Q: The target is an integration host factor-like helix-two turn-helix domain-containing protein: MGPMKKIPGQRSPVECARALDQALEAQRARTALVRAIKNGEVDCVQALERAARDALAGDMLAKDFLLALPGVGPAQTAKLMTKLGLSDTRRLRSLAPVQRELIGAAVRS

The starting nanobody, numbered sequentially, is: DVQLVESGGGLVQAGGSLRLSCAASGFTFGNYLMYWGRQAPGKGREWVSGIEPDGGYTAYAKSVKGRFTISRDNAKNTLYLQMNNLKPEDTALYYCARLKGFDGGGDYWGQGTQVTVSS

The two are predicted to dock like this:
């Protein structure tokens, strides 16, 4: 049994368990977002608008979102990122409305 | 310096058409996503239409889709907005904007051109 008292700068077992739960919940939120698009439950623009209001899904990198879409590979993702002025650190929550609509237009074609 | 100068606004009857132009200078126009925005009296700014640097994809706000057409001529450093079937609710100051680049400052926009649609 490890020590029960806190050591400065070290996470407790409870803090580690909470961090893991949050990471799993964030992963599930991102997976559900992409799956909803693949299944036709929402369109890409609706998904991006919802992600902008969701702390977990909104934290997803725009690059990772594009790479997860069916038919969108690394080359198309890079081209879209350049055309839309998106850095590799851009999160979904920080996309401008015009950028969300242009992503939608590109994915539909 | 970045400059965006809009023109082509005016007074028009409902159902009419106007074509707005935006002359750009001080940057490599063909490398940037451009958009039109508008601000009606007493309201916040809203985006209207956007276009990719090479003129590939375009996007429109729901309220203008099917009536407005954005285009660009990169050889002339000019952005356009063709506005058809205008409605009184389209009355606003229309401004051309360059969307901020990654890690850069905010958007750049012009002074705008007034469009007034009478019933």
């Amino acid at each position: 049994m490890g020590p029960m008292k806190k050591i400065p700068g070290q996470r407790s077992p409870v803090e580690c368990a909470r961090a893991l739960d949050q990471a799993l919940e964030a992963q599930r939120a991102r997976t559900a977002l992409v799956r909803a698009i693949k299944n036709g439950e929402v369109d890409c623009v609706q998904a991006l608008e919802r992600a902008a209001r969701d702390a977990l899904a909104g934290d997803m990198l725009a690059k990772d979102f594009l790479l997860a879409l069916p038919g969108v590979g690394p080359a198309q993702t890079a081209k879209l990122m350049t055309k839309l002025g998106l850095s590799d650190t851009r999160r979904l929550r920080s996309l401008a409305p015009v950028q969300r609509e242009l992503i939608g237009a590109a994915v539909r074609s | 310096d970045v400059q965006l100068v809009e023109s082509g606004g005016g007074l028009v009857q409902a159902g009419g058409s106007l074509r707005l132009s935006c002359a750009a200078s001080g940057f490599t126009f063909g490398n940037y996503l451009m958009y039109w925005g508008r601000q009606a009296p007493g309201k916040g700014r809203e985006w209207v239409s956007g276009i990719e640097p090479d003129g590939g994809y375009t996007a429109y706000a729901k309220s203008v889709k099917g009536r407005f057409t954005i285009s660009r001529d990169n050889a002339k450093n000019t952005l356009y907005l063709q506005m058809n079937n205008l409605k009184p609710e389209d009355t606003a100051l229309y401004y051309c904007a360059r969307l901020k680049g990654f890690d850069g400052g905010g958007d750049y926009w012009g002074q705008g051109t007034q469009v007034t649609v009478s019933s």

A: Nothing here is measured; all structures and effects on binding are a model's predictions.

Q: The binder's Gly101, in CDR3, grazes target Gly85. Is the Gly101 to Ser variant likely to gain or lose affinity?

A: It is predicted to gain, and becomes the parent. Serine still only grazes Gly85, but binder Asp103 gains hydrogen bonds to target Ser87 and Thr89, and binder Leu99 meets target Val98. Replacing flexible glycine may steady the loop.

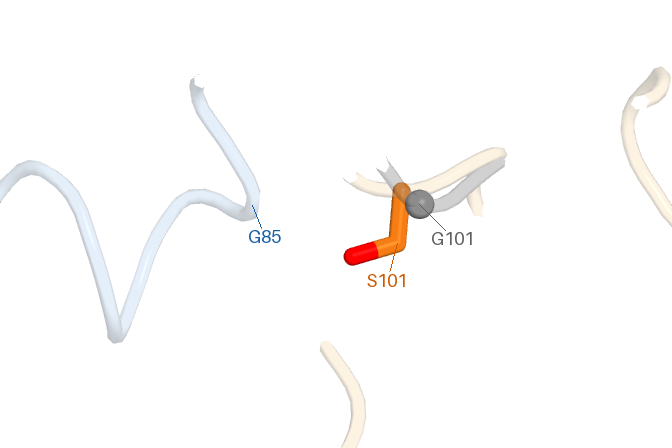
Gly101 to Ser beside target Gly85, with the old side chain gray, the new one orange and the target blue. Only one of the repeated predictions is pictured each time, with dashes for its possible hydrogen bonds; some don't hold up in repeat predictions, and the text doesn't count them.

Q: Leu33, in CDR1, rests against target Leu84 and Leu102. Is Leu33 to Trp enhancing, neutral or detrimental?

A: Strongly detrimental in the prediction, with no reliable binding arrangement. The indole is probably too bulky to fit against these helical leucines.

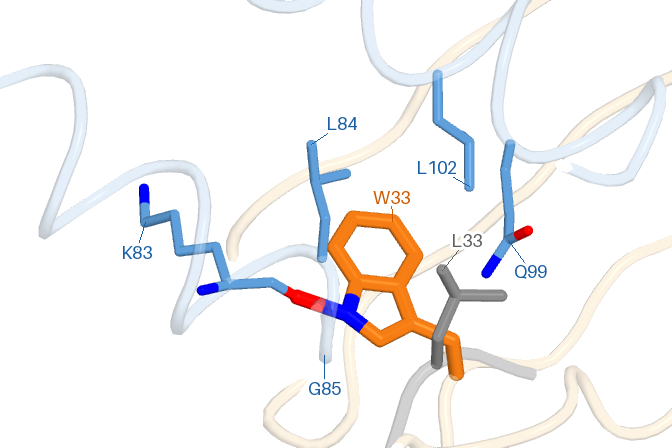
Leu33 to Trp, with target Leu84 and Leu102.

Q: Glu52, in CDR2, touches target Lys83 and Leu102, forming a salt bridge with the lysine. Does Glu52 to Gln do anything to binding?

A: Yes, it greatly weakens predicted binding, leaving the nanobody's placement uncertain. Glutamine may keep a polar group near hydrophobic surface without a salt bridge to compensate.

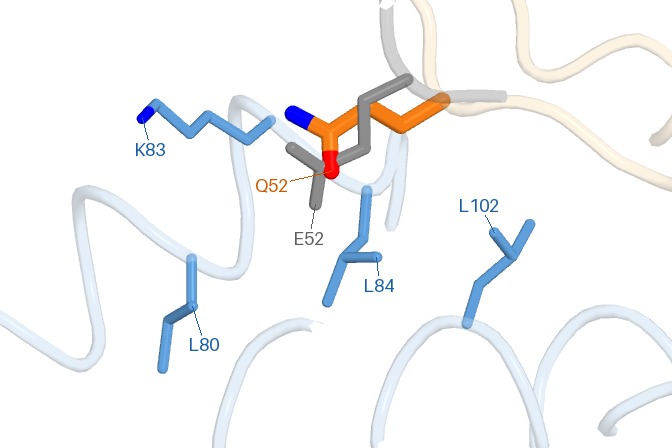
Glu52 to Gln, with target Lys83, Leu84 and Leu102.

Q: Asp103, in CDR3, hydrogen-bonds to target Ser87 and Thr89 and pairs with Arg90. Is Asp103 to Gly deleterious?

A: Yes, severely so in the model, which finds no convincing complex. Glycine removes the carboxylate that apparently anchors this target loop, and may also loosen CDR3.

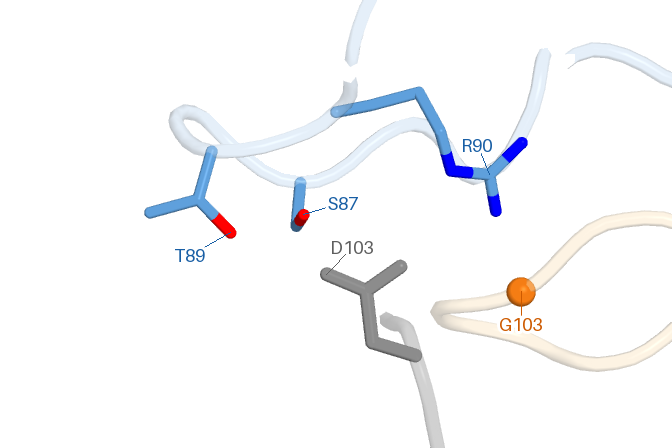
Asp103 to Gly, with target Ser87, Thr89 and Arg90.

Q: Gly56, in CDR2, has no lasting contact with the target. How does Gly56 to Asp affect the bound state?

A: The modelled bound state is stabilised, and the mutation joins Ser101 in the parent. Aspartate forms a salt bridge with target Lys83, the likely source of the gain.

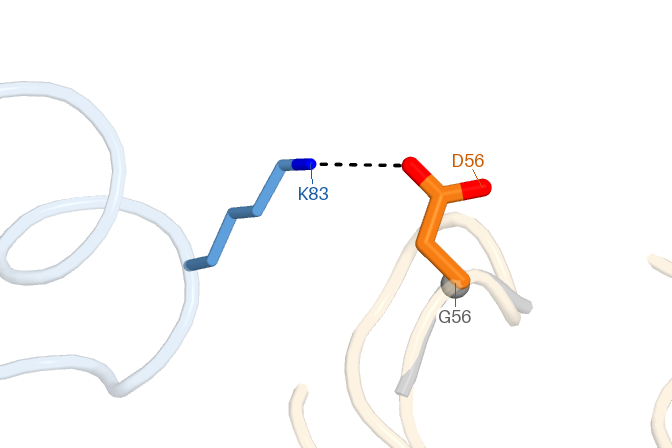
Gly56 to Asp, with target Lys83.

Q: Lys100, in CDR3, only brushes target Gly85 and Arg90. Should Lys100 to Asn gain or lose affinity?

A: It is expected to lose affinity. Asparagine brushes only Gly85. Binder Ser101 settles against that glycine, but binder Phe102 loses its backbone hydrogen bond there, Asp103 its bond to target Ser87, and Leu99 its contact with target Val98. Lysine may therefore help shape CDR3.

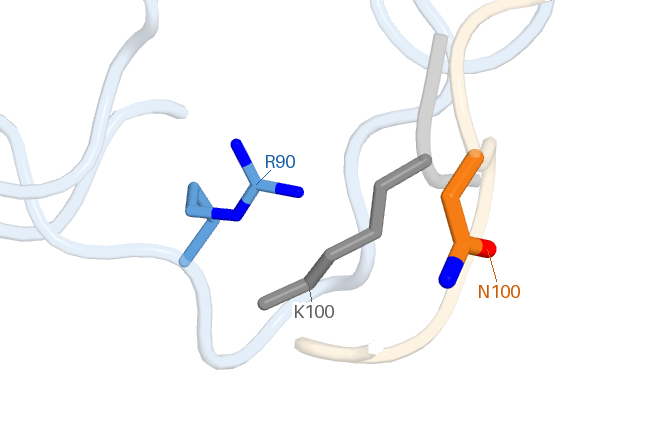
Lys100 to Asn, with target Arg90.

Q: How would you classify Leu33 to Ala, at the binder's contact with target Leu84 and Leu102?

A: As highly detrimental to computed affinity. No dependable arrangement emerges. A methyl group probably cannot reach both leucines, so being nonpolar seems insufficient without the appropriate size.

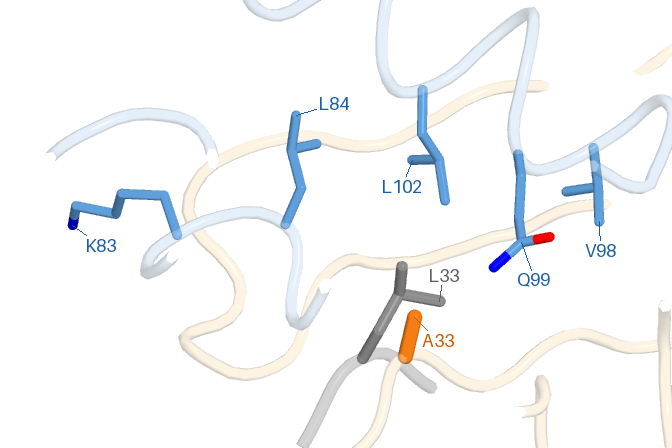
Leu33 to Ala, with target Leu84, Val98 and Leu102.

Q: The parent's Asp56 pairs with target Lys83. Does Asp56 to Tyr change binding at all?

A: Yes, it weakens predicted binding. Tyrosine finds no steady partner, and binder Asp103 loses its bonds to target Ser87 and Thr89. Charge, rather than bulk, appears to be what this position contributes.

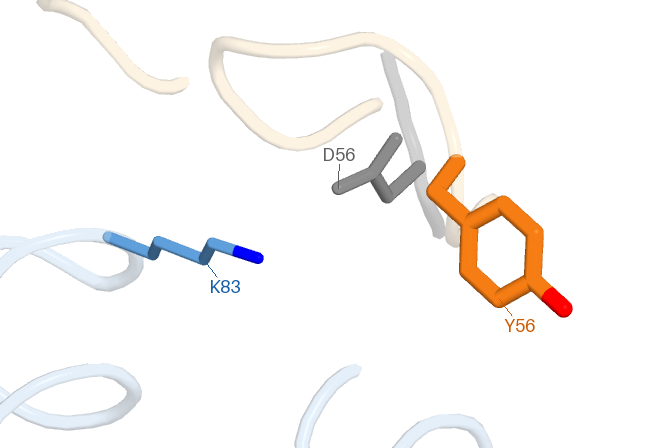
Asp56 to Tyr, with target Lys83.

Q: Pro53, in CDR2, lies against target Lys83. Is Pro53 to Trp deleterious?

A: Yes, it is predicted to be. Tryptophan touches target Thr82 and Lys83, binder Asp56 and Tyr57 also lean on that lysine, and binder Tyr35 meets target Val98. However, binder Leu33 leaves target Leu102, and CDR3 loses hydrogen bonds to target Gly85 and Ser87. Accommodating the large ring may shift the nanobody off more valuable contacts.

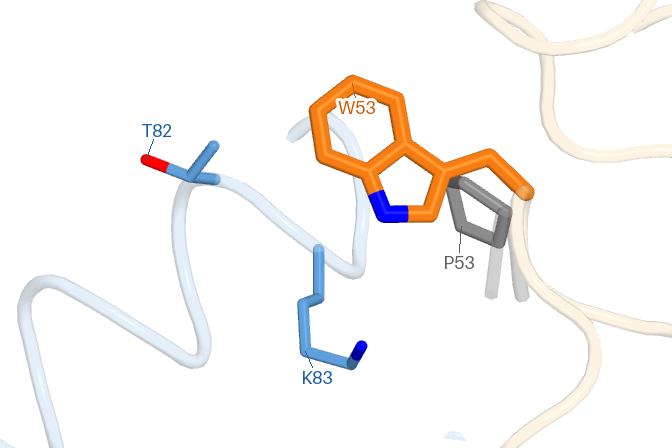
Pro53 to Trp, with target Thr82 and Lys83.

Q: The parent's Ser101 skims target Gly85. What is the impact of Ser101 to Gln on the bound state?

A: It is stabilised in the model, so the parent now carries Gln101 with Asp56. Glutamine also just skims Gly85, while the backbone of binder Phe102 gains a hydrogen bond to target Arg90. The benefit seems indirect, through loop conformation.

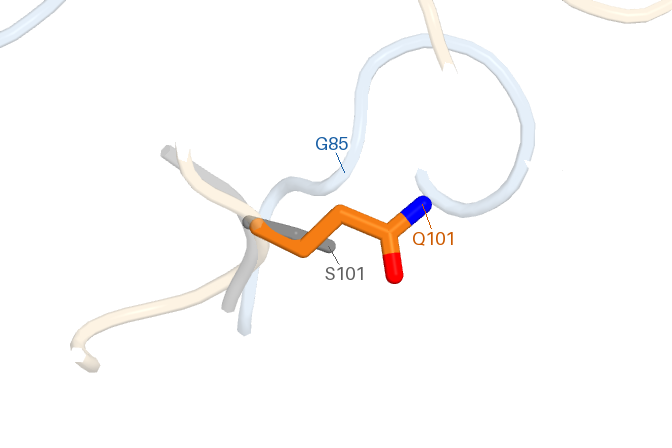
Ser101 to Gln, with target Gly85.

Q: Is Pro53 to Leu, where the binder meets target Lys83, likely to gain or lose affinity?

A: Likely neither; predicted affinity holds, and the parent keeps proline. Leucine still touches Lys83, and binder Asp56 and Tyr57 now pack there too. That may offset the binder's losses: Leu33 with target Val98, Glu52 with target Leu102, and the Phe102 backbone bond to target Gly85.

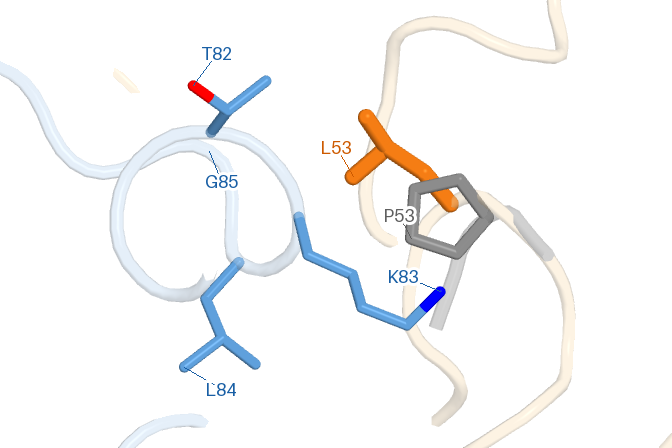
Pro53 to Leu, with target Thr82, Lys83 and Leu84.

Q: In this parent, Leu33 contacts target Leu84, Val98 and Leu102. Is Leu33 to Asn enhancing, neutral or detrimental?

A: Very detrimental, by prediction, with no trustworthy bound structure. Asparagine is roughly leucine's shape, suggesting that its polar amide is what this hydrophobic patch rejects.

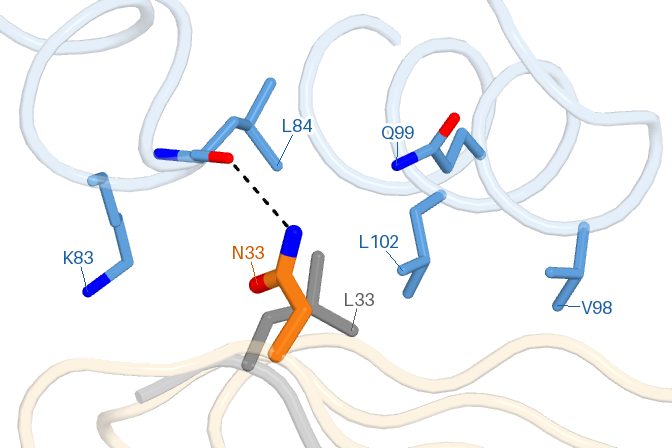
Leu33 to Asn, with target Leu84, Val98 and Leu102.

Q: Tyr57, in CDR2, covers Ala105 and Ala106 on a target helix. Does Tyr57 to Ile do anything to binding?

A: Yes, modelled binding weakens. Isoleucine retains both alanines, binder Tyr35 reaches target Val98, and the binder's Gln101 backbone bonds to target Arg90. But binder Leu33, Glu52 and Pro53 lose their packing against target Val98, Leu102 and Lys83, respectively, so the cost may lie in disturbed neighbours.

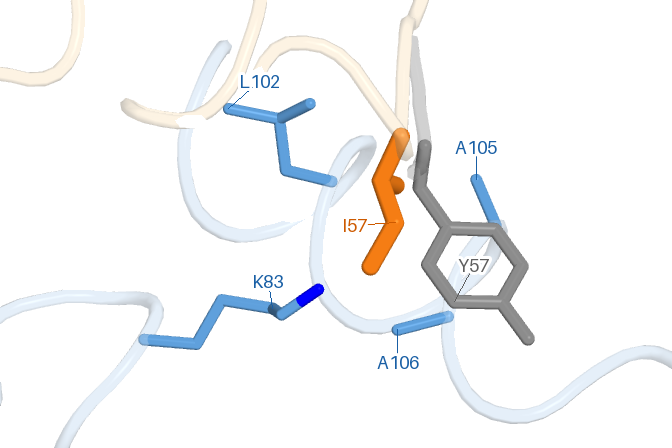
Tyr57 to Ile, with target Ala105 and Ala106.

Q: Is Leu33 to Asp deleterious, where the binder faces target Leu84, Val98 and Leu102?

A: Yes, the predicted loss is large, and the complex cannot be placed with confidence. Burying a charge among nonpolar side chains probably costs too much lost hydration.

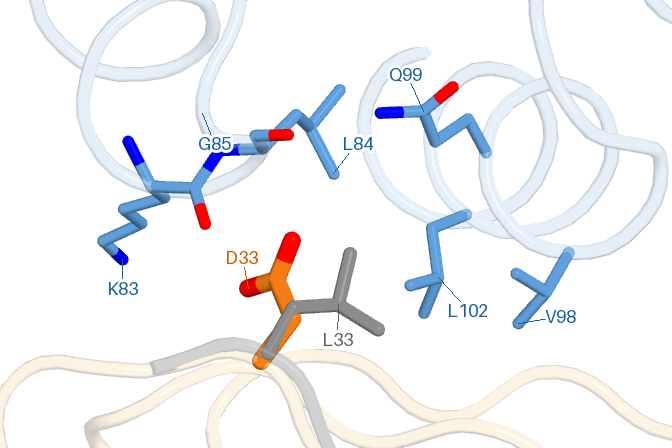
Leu33 to Asp, overlaid on the parent's pose, with target Leu84, Val98 and Leu102.

Q: How would you characterise Tyr57 to Val, at the binder's contact with target Ala105 and Ala106?

A: The bound state's computed stability is essentially unaltered, and tyrosine stays. Valine touches both alanines, and only binder Glu52's contact with target Leu102 goes. A ring seems unnecessary, though the contacts do not reveal why valine disturbs less than isoleucine.

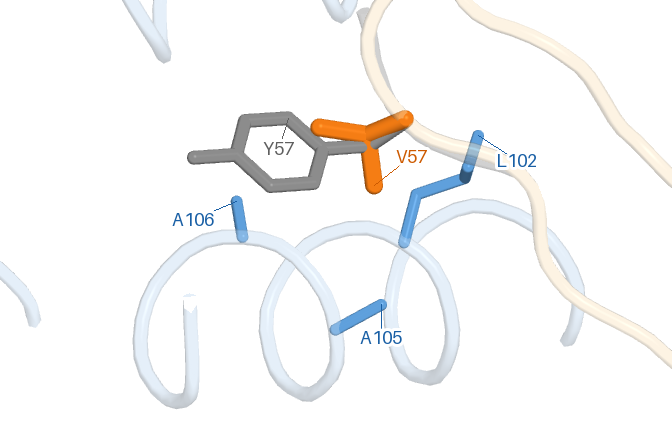
Tyr57 to Val, with target Leu102, Ala105 and Ala106.

Q: The parent's Gln101 lightly touches target Gly85. Is Gln101 to Thr likely to gain or lose affinity?

A: The prediction is a loss. Threonine sits more closely against Gly85, yet binder Phe102 and Asp103 lose hydrogen bonds to target Arg90 and Ser87, respectively, and binder Leu33 leaves target Val98. Branching near the backbone may bend CDR3 unfavourably.

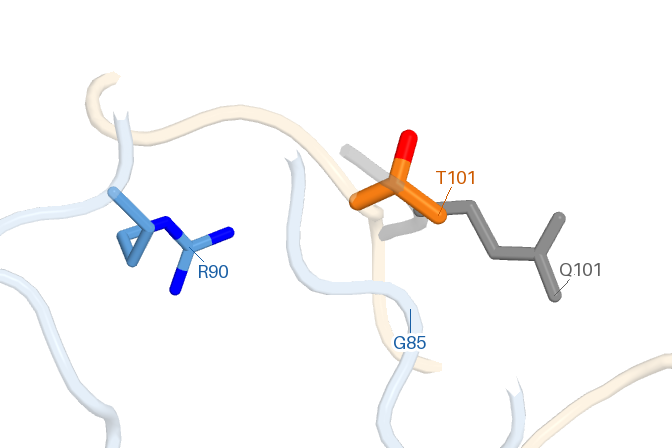
Gln101 to Thr, with target Gly85 and Arg90.

Q: Binder Glu52 lies against target Lys83 and Leu102, with a salt bridge to the former. How would you classify Glu52 to Leu?

A: Enhancing, according to the model, and it is carried forward. Leucine gives up the salt bridge but contacts target Lys83, Leu84 and Leu102, although binder Leu33 loses target Val98. Hydrophobic packing probably more than repays the missing charge, which polar glutamine could not do. Asp56, absent from the glutamine variant, may also help by pairing with the lysine.

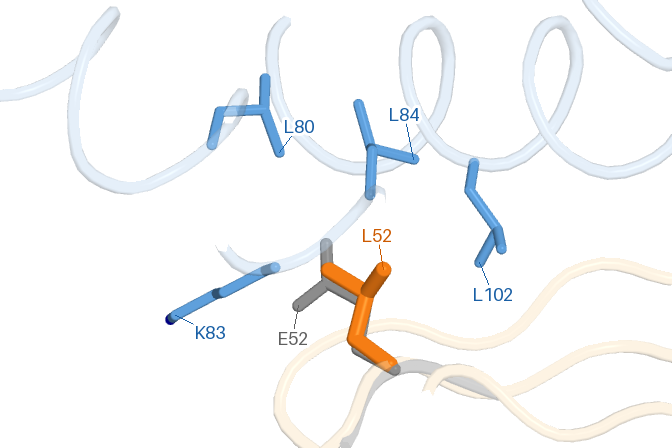
Glu52 to Leu, with target Lys83, Leu84 and Leu102.

Q: Which variant is best overall?

A: The one combining Glu52 to Leu, Gly56 to Asp and Gly101 to Gln. Its interface is confidently modelled, and its predicted binding is far better than the starting design's: DVQLVESGGGLVQAGGSLRLSCAASGFTFGNYLMYWGRQAPGKGREWVSGILPDGDYTAYAKSVKGRFTISRDNAKNTLYLQMNNLKPEDTALYYCARLKQFDGGGDYWGQGTQVTVSS

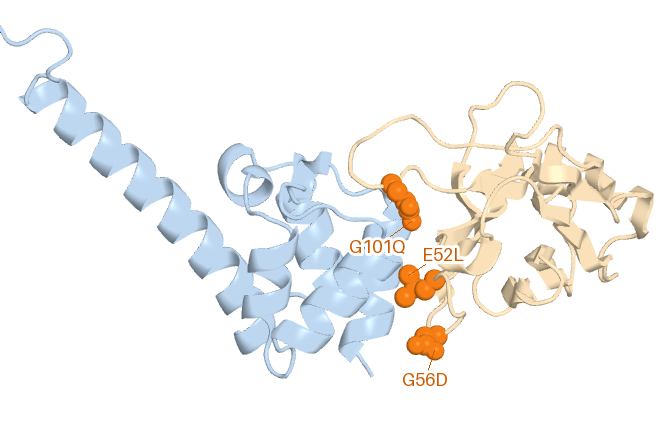
The whole final complex, with the target pale blue, the binder pale orange and the mutated side chains as orange spheres.

Q: What does this target want from a binder?

A: The predictions favour leucines at binder positions 33 and 52, against target Leu84 and Leu102, with aspartates at 54 and 56 pairing with target Lys83. Binder Trp47 and Ala59 add packing along a target helix, though neither is varied. At binder position 57, tyrosine or valine suits the target's alanines, and at 53, proline or leucine serves.

In CDR3, they favour Phe102 lying along the target loop from Gly85 to Ser87, and Asp103 hydrogen-bonding to target Ser87 and Thr89. Binder Lys100 and Gln101 seem to support that geometry while hardly touching the target.

They argue most strongly against tiny, oversized, polar or charged replacements for binder Leu33, glutamine at 52, and glycine at 103. Tryptophan at 53, tyrosine at 56, isoleucine at 57, asparagine at 100 and threonine at 101 also lower predicted affinity, several despite adding contacts.